Antibody substitutions against a YlxR family protein

The target was a YlxR family protein from Nitrospirota, possibly one domain of it: MPEHPQRTCVSCRAKKGRAELLRLVVENGRLVYDRGKVLSGRGYHVCREKQCIDVLMRGKRLKKIFKVDVEVGSLEHLKELLISEEIT

The starting antibody Fv, with heavy (HC) and light (LC) chains each numbered sequentially, was: VH: EVQLQQSGPGLVKPSQTLSLTCAISGDSVSNSQSLWNWIRQSPSRGLEWLGRTKVSSKIDNDYAVSVKSRITINPDTSKNQFSLQLNSVTPEDTAVYYCARELIILKPVGYTLRTDVWGQGTMVTVSS VL: QAVVTQPASVSGSPGQSITISCTGTSSDVRRLNYVSWYQQHPGKAPKLIIYEVSKRPSGISYRFSGSKSGNTASLTISGLQAEDEANYYCSSEDGTISFGGGTKVTVL

This is the structural model for those sequences.
């Protein structure tokens, strides 16, 4: 058993430890950053890398990845939040 | 009005298991917007978060690294309670133990947390 | 290692304003966007007075205000009163909850 659970980045498909990835959850059609991994919904993970975040923020790609409609306005707010909180 | 009432023994011998219970009124342990925490306080370490449980379609627990190997937090939906078990205690585990509710407040792309209700505290002494 | 630090004590005279700092300690510390402040009188549980840096729960006096700048969050108590004499704790979160060491406020 791994001592640190592995998760897959939805953008680049790399497998990394859970702590190395950002967790996102869809709530009421919005993509919400789950910074503390406390939200109940299905989790989608993305690397703490600008390239992976940029791939995620493409609107049509998000629908394919998350299998739900995601509000376009929330994507820009999410990008701003992730940059401000996850400075690398 | 949400209230938390703690119970459990105040004296535990070294190497034994510390067990405490927190009873909830005015909210449900299975409320998907609530996280249920145990926090302790000692003169040497101050306030120290021990862990939390969240009940939804399943139980999700998070524990502080310092106690992860010894701690278990269990929700009990039938009694509307949650418990703390801390194994293999030493005198360094002597503290006042608190349970606390942490409310999840959703925002458009994130959330905030508000630890707004605390139990009365239980002084636990670990001594021979 | 502590994630945030506070001064051990702060004092002021009735009617003055005092400020308590809560400073991140490592390069791995996130900016303090989710700081809370708690007041604790002797023998009592902590009481939440500020969350999300500057927000007051219902029932908390406007004399309590919070702010942050850079890697430091601050609690300001204006119009200092005798009942403000207590210990004050900040907390930050990043998947866990990390408390500061606490600050004893003395009203002179």
């Amino acid at each position: 058993m791994p001592e640190h659970p592995q998760r897959t980045c939805v953008s680049c498909r790399a497998k990394k430890g859970r702590a190395e990835l950002l967790r996102l959850v869809v709530e009421n059609g919005r993509l919400v950053y789950d910074r503390g991994k406390v939200l109940s919904g299905r989790g989608y993970h993305v690397c703490r890398e600008k390239q992976c975040i940029d791939v995620l923020m493409r609107g049509k790609r998000l629908k394919k990845i998350f299998k739900v409609d995601v509000e376009v306005g929330s994507l820009e707010h999410l990008k701003e939040l992730l940059i401000s909180e996850e400075i690398t | 009005e949400v209230q938390l009432q703690q119970s459990g023994p105040g004296l535990v011998k070294p190497s034994q298991t510390l067990s405490l219970t927190c009873a909830i009124s005015g909210d449900s342990v299975s409320n998907s917007q609530s996280l249920w925490n145990w926090i302790r306080q000692s003169p040497s370490r101050g306030l120290e978060w021990l862990g939390r449980t969240k009940v939804s379609s399943k139980i999700d627990n998070d524990y502080a690294v310092s106690v992860k190997s010894r701690i278990t937090i269990n929700p009990d939906t039938s009694k509307n309670q949650f418990s703390l078990q801390l194994n293999s205690v030493t005198p360094e585990d002597t503290a006042v133990y608190y349970c606390a509710r942490e409310l999840i407040i959703l925002k458009p792309v994130g959330y905030t947390l508000r630890t707004d209700v605390w139990g009365q505290g239980t002084m636990v002494t670990v001594s021979s | 290692q502590a994630v945030v630090t506070q001064p051990a004590s702060v004092s002021g005279s009735p009617g003055q304003s005092i400020t308590i700092s809560c400073t991140g300690t490592s390069s791995d510390v996130r900016r303090l966007n989710y700081v809370s402040w708690y007041q604790q009188h002797p023998g009592k549980a902590p009481k939440l007075i500020i969350y999300e840096v500057s927000k007051r729960p219902s029932g908390i006096s406007y004399r309590f205000s919070g702010s942050k700048s850079g890697n430091t969050a601050s609690l300001t108590i204006s119009g200092l009163q005798a009942e403000d004499e207590a210990n004050y704790y900040c907390s930050s979160e990043d998947g866990t909850i990390s408390f500061g060491g606490g600050t004893k406020v003395t009203v002179l």

All structures and effects on binding described here came from computation, not experiment.

Round 1 combined HC p.Ser56Gly, p.Tyr111Asn and p.Thr112Ile with LC p.Asn33Leu, and predicted binding was greatly reduced relative to the starting design, which remained the reference. No reliable complex emerged. HC Tyr111, in CDR-H3, had rested against target Asp34, Arg35, Val38 and Leu39 while hydrogen-bonding to that loop. The other replaced residues had only grazed the target, making the lost ring the likeliest cause.

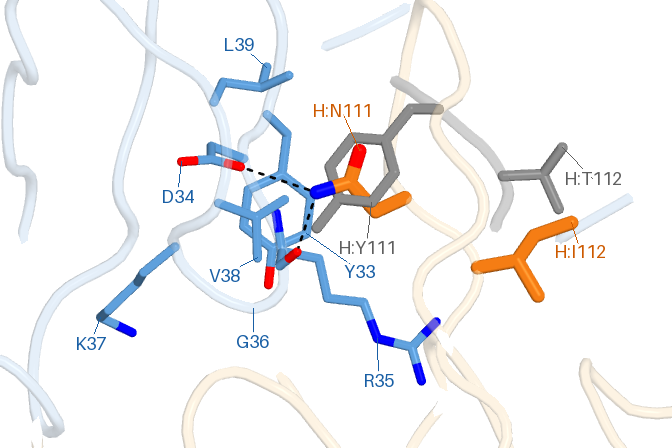
HC p.Tyr111Asn and p.Thr112Ile beside target residues Tyr33 to Leu39, with old side chains gray, new ones orange and the target blue. The close-ups each come from a single predicted structure, whose polar contacts are dashed; the text counts only contacts that most of the models share.

In round 2, HC p.Lys54Tyr with LC p.Tyr34Asp was expected to reduce affinity sharply. HC Lys54, in CDR-H2, had touched target Val38 and hydrogen-bonded to Ser40, while LC Tyr34, in CDR-L1, had contacted target Arg35 and bonded to Glu85. The variant could not be docked with confidence. Aspartate near a glutamate may have been unfavorable, but the substitutions were not separated.

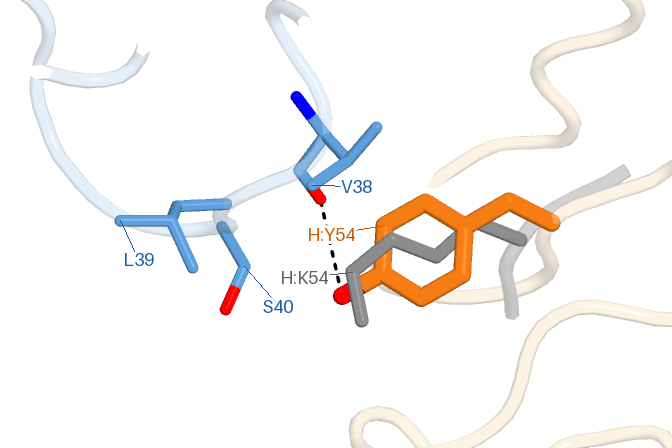
HC p.Lys54Tyr near target Val38, Leu39 and Ser40.

Round 3 tried HC p.Lys54Gly, p.Val109Ile and p.Thr112Ser with LC p.Tyr34Lys, and predicted binding was reduced. HC Ile109 kept valine's backbone bond to target Tyr33 and its contacts with the helix bearing Ser74, His77, Leu78 and Leu81. HC Gly54 and LC Lys34, however, lost steady contact, and HC Tyr111 loosened its hold on target Arg35. New salt bridges elsewhere apparently did not compensate.

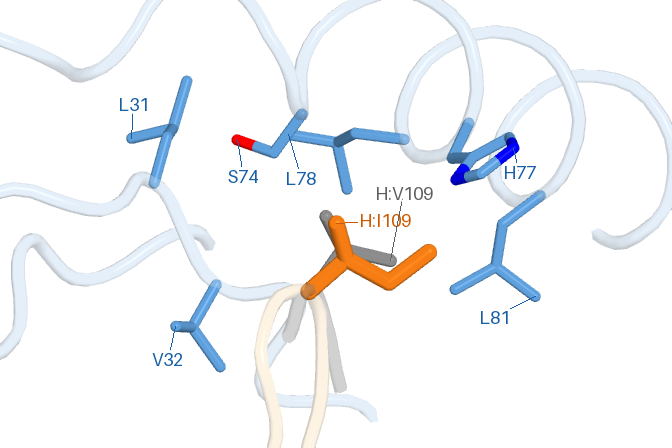
HC p.Val109Ile with target Leu31, Val32, Ser74, His77, Leu78 and Leu81.

HC p.Lys54Arg and LC p.Asp94Glu, in round 4, were expected to reduce affinity. Arginine retained the bond to target Ser40 and added one to the Val38 backbone, while LC Glu94, in CDR-L3, only brushed the target. LC Glu93 lost its salt bridge to target Arg35, suggesting that even charge-preserving substitutions could unsettle neighboring contacts.

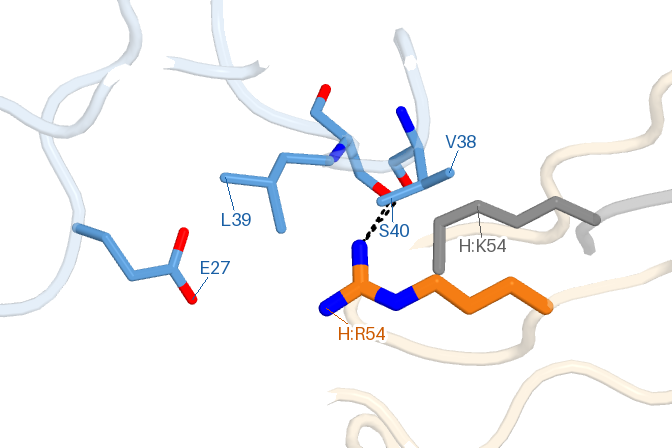
HC p.Lys54Arg with target Glu27, Val38, Leu39 and Ser40.

Round 5 introduced HC p.Gly110Ile and LC p.Gly95Ile, leaving predicted binding essentially unchanged. Where the glycines had scarcely made contact, HC Ile110 reached target Tyr33 and Leu81, and LC Ile95 reached target Lys37. Yet HC Val109 lost target Leu81 and HC Tyr111 lost some contact with target Arg35, so gains and losses may have cancelled. The starting design stayed the reference.

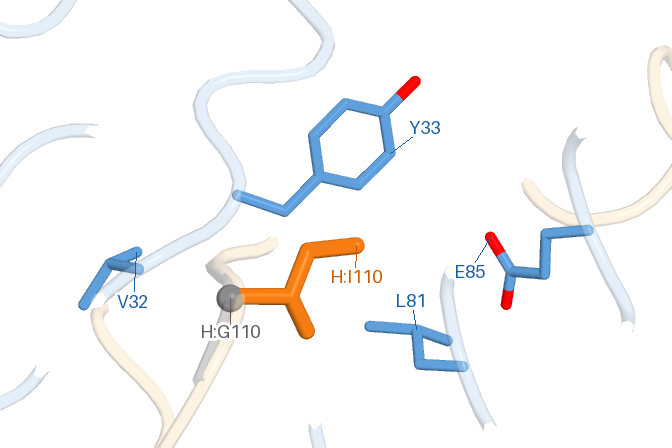
HC p.Gly110Ile among target Val32, Tyr33, Leu81 and Glu85.

With HC p.Pro108Tyr and LC p.Tyr34Trp in round 6, predicted binding was improved, and both entered the reference. Proline had made only glancing contact. Tyrosine lay against target Arg30, Glu71, Ser74 and His77, with a hydrogen bond from its backbone to Arg30 and another from its side chain to Glu71. LC Trp34 stayed against target Arg35 but gave up the Glu85 bond. The new contacts favored tyrosine as the explanation, though it was not tested alone.

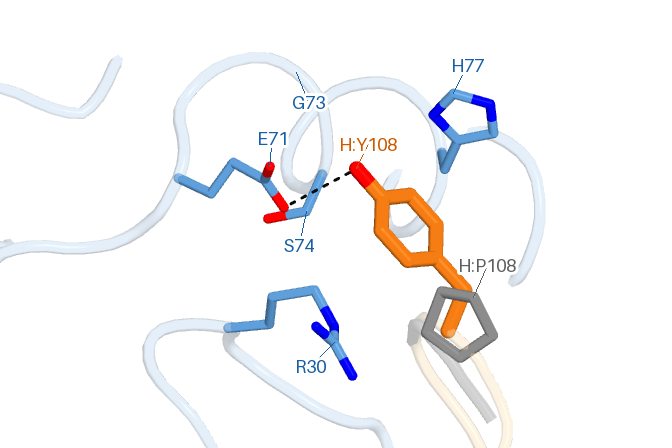
HC p.Pro108Tyr with target Arg30, Glu71, Gly73, Ser74 and His77.

Round 7 paired HC p.Tyr108Phe with HC p.Leu113Met, and predicted binding was reduced. Phenylalanine preserved most of the ring's contacts but, lacking a hydroxyl, lost target Glu71. HC Met113 settled against target Val38, while HC Tyr111 lost that contact and HC Lys54 lost its bond to target Ser40. The hydroxyl probably mattered, although these other shifts could have contributed.

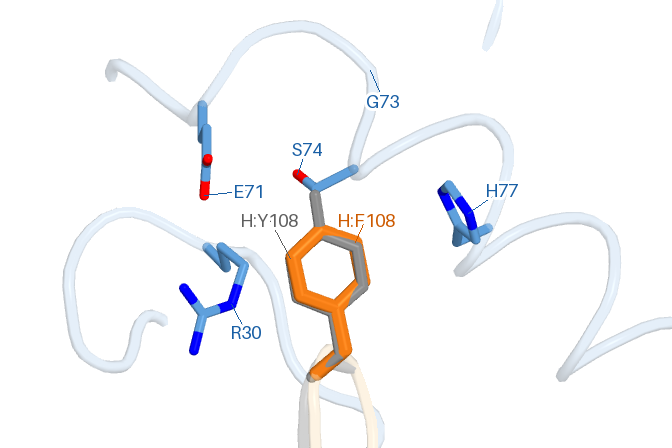
HC p.Tyr108Phe with target Arg30, Glu71, Gly73, Ser74 and His77.

For round 8, HC p.Tyr111Asn with LC p.Glu93Trp was expected to reduce affinity severely. As in round 1, no dependable binding mode was found. LC Glu93 by then only skimmed target Arg35, so suspicion again fell on HC position 111. Asparagine can hydrogen-bond, but offers little surface for target Val38 and Leu39.

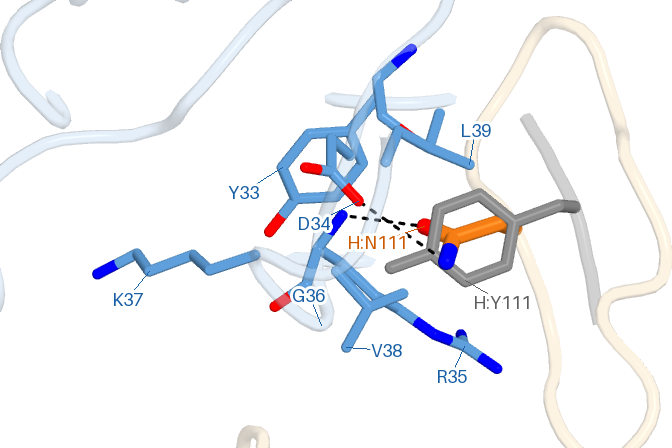
HC p.Tyr111Asn beside target residues Tyr33 to Leu39.

Round 9 brought HC p.Leu106Tyr and LC p.Asp94Glu, which were expected to enhance affinity and were carried forward. The larger tyrosine turned slight contact with target Glu27 and Leu39 into close packing, and the longer glutamate formed a salt bridge with target Arg35. The same glutamate had not made that bridge in round 4, so its contribution seemed to depend on its surroundings.

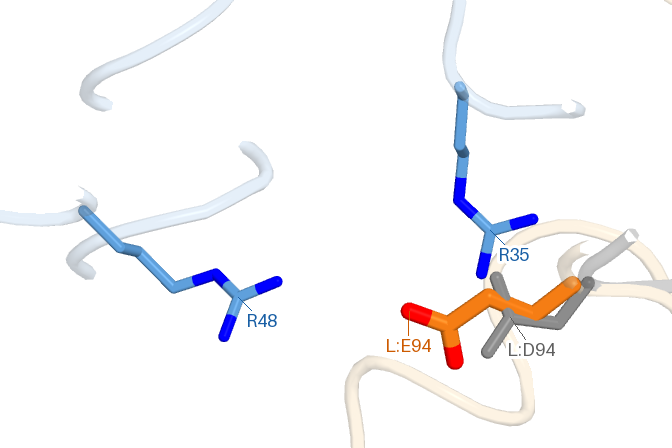
LC p.Asp94Glu near target Arg35 and Arg48.

After HC p.Lys54Ile and p.Tyr111Arg in round 10, predicted binding was greatly reduced, and the model gave no trustworthy arrangement. Isoleucine could not reproduce lysine's bond to target Ser40. Arginine might have paired with target Asp34, but the result suggested that charge was no replacement for the tyrosine ring.

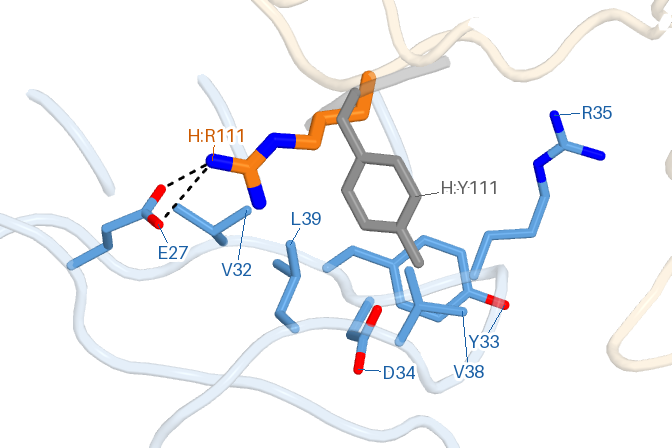
HC p.Tyr111Arg with target Glu27, Val32 to Arg35, Val38 and Leu39.

Round 11 combined HC p.Tyr106Arg and p.Val109Asp with LC p.Arg30Ser and p.Trp34Tyr, and a large reduction in affinity was predicted. HC Arg106 formed a salt bridge with target Glu27 but left Leu39. HC Asp109 kept the backbone bond to target Tyr33 but lost valine's packing against the helix, where a charge beside leucines was probably costly. LC Ser30 forfeited arginine's salt bridge to target Glu86, and the bond regained between LC Tyr34 and target Glu85 was evidently insufficient.

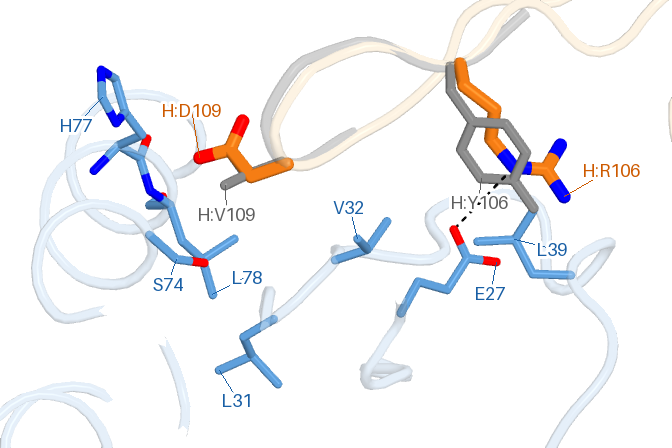
HC p.Val109Asp and p.Tyr106Arg with target Glu27, Leu31, Val32, Leu39, Ser74, His77 and Leu78.

In round 12, HC p.Tyr108Gly, p.Val109Ile and p.Leu113Ile with LC p.Arg30Gly left predicted binding greatly reduced. HC Ile109 touched more of the target than valine had, adding Leu31, Val32 and Leu81. The glycines, however, stripped away HC Tyr108's contacts around target Glu71 and His77 and LC Arg30's salt bridge to target Glu86, which plausibly outweighed that gain.

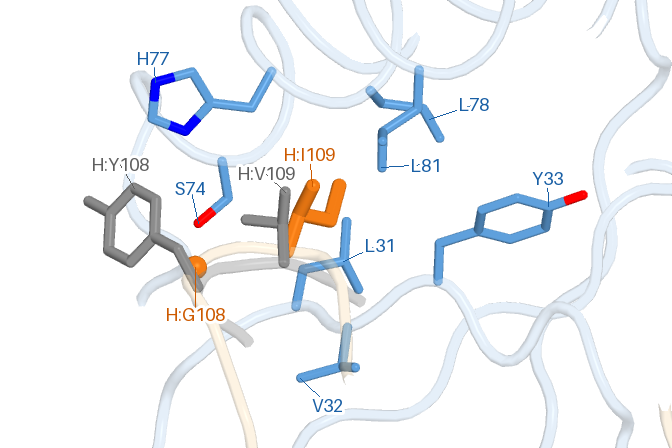
HC p.Val109Ile and p.Tyr108Gly with target Leu31 to Tyr33, Ser74, His77, Leu78 and Leu81.

Round 13 tested HC p.Tyr108Gly with LC p.Trp34Tyr, a pair expected to reduce affinity substantially. Glycine kept the backbone bond to target Arg30 but lost the ring's packing and the Glu71 bond. LC Tyr34 still contacted target Arg35 and recovered Glu85, so the missing side chain at HC position 108 was the more probable cause.

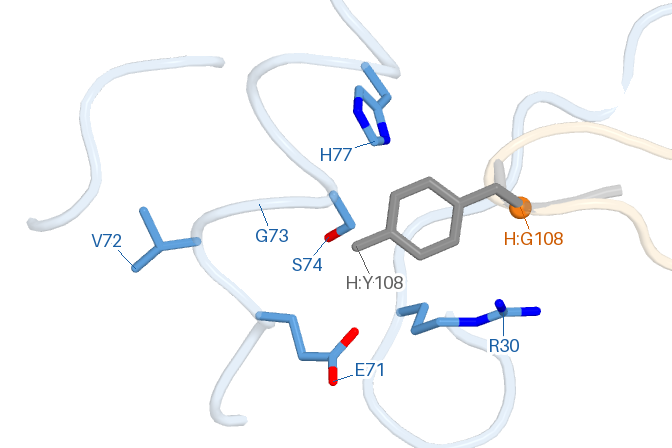
HC p.Tyr108Gly with target Arg30, Glu71 to Ser74 and His77.

HC p.Leu113Phe and LC p.Gly95Arg came in round 14, and predicted binding was greatly reduced. HC Phe113 met target Arg35, Gly36 and Val38, where leucine had made no lasting contact. LC Arg95 reached target Gly36 and Lys37 but put positive charge near Arg18. Meanwhile HC Lys54, Ile104 and Tyr106 lost contacts with target Ser40, Val38 and Glu27, respectively. Repulsion and crowding were both plausible explanations.

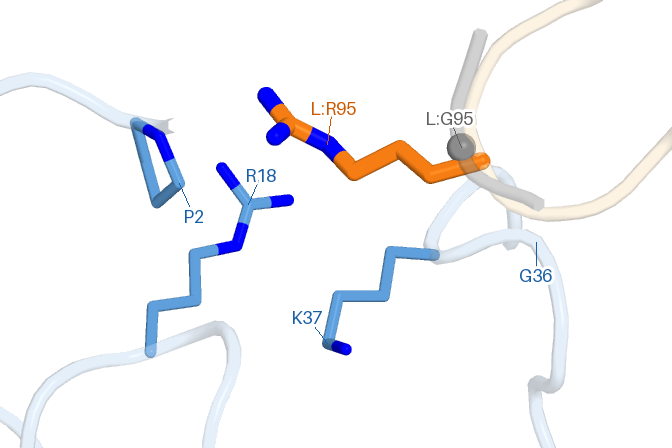
LC p.Gly95Arg with target Pro2, Arg18, Gly36 and Lys37.

Round 15 combined HC p.Leu35Ile, p.Lys107Arg and p.Gly110Asp with LC p.Glu94Ile. Predicted binding was improved, and all were retained. HC Asp110 formed a salt bridge with target Arg35, while LC Ile94 gave up its own bridge but stayed against Arg35 and gained a backbone bond to target Gly36. HC Tyr111 regained its bonds to target Arg35, and HC Ile35 kept leucine's contact with target Val38. Together these apparently outweighed the like charges of HC Arg107 near target Arg35 and HC Asp110 near target Glu85.

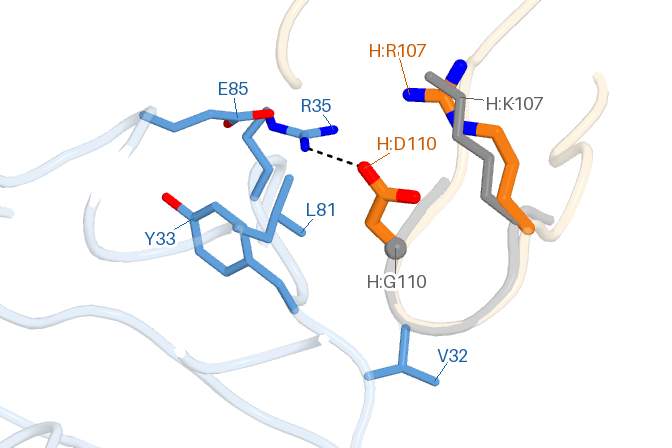
HC p.Gly110Asp and p.Lys107Arg with target Val32, Tyr33, Arg35, Leu81 and Glu85.

That design was the best overall, with a confidently modelled interface and predicted binding greatly improved over the start. Its sequence was: VH: EVQLQQSGPGLVKPSQTLSLTCAISGDSVSNSQSIWNWIRQSPSRGLEWLGRTKVSSKIDNDYAVSVKSRITINPDTSKNQFSLQLNSVTPEDTAVYYCARELIIYRYVDYTLRTDVWGQGTMVTVSS VL: QAVVTQPASVSGSPGQSITISCTGTSSDVRRLNWVSWYQQHPGKAPKLIIYEVSKRPSGISYRFSGSKSGNTASLTISGLQAEDEANYYCSSEIGTISFGGGTKVTVL

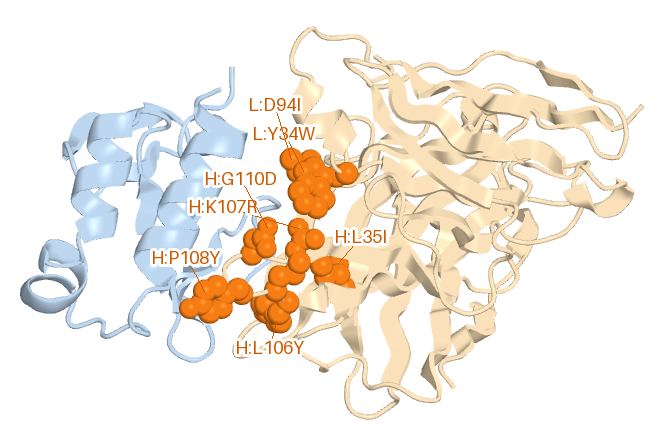
The final complex, with the target pale blue, the binder pale orange and side chains differing from the start as orange spheres.

The predictions favored an interface carried mainly by CDR-H3. They preferred tyrosine at HC 111 for the target's Asp34 to Leu39 loop, tyrosine at HC 108 for target Glu71 and His77, and a nonpolar residue at HC 109 against the helix, with its backbone bonded to target Tyr33. Supporting roles went to tyrosine at HC 106, lysine at HC 54 for target Ser40, and arginine at LC 30 for target Glu86. Target Arg35 was best served by an aromatic residue at LC 34 and a nearby acid, ultimately at HC 110.

The predictions disfavored replacing these tyrosines or HC Lys54, placing charge at HC 109 or LC 34, adding bulk at HC 113, and bringing arginine to LC 95. Because every round changed several residues, these preferences remained inferences from combinations.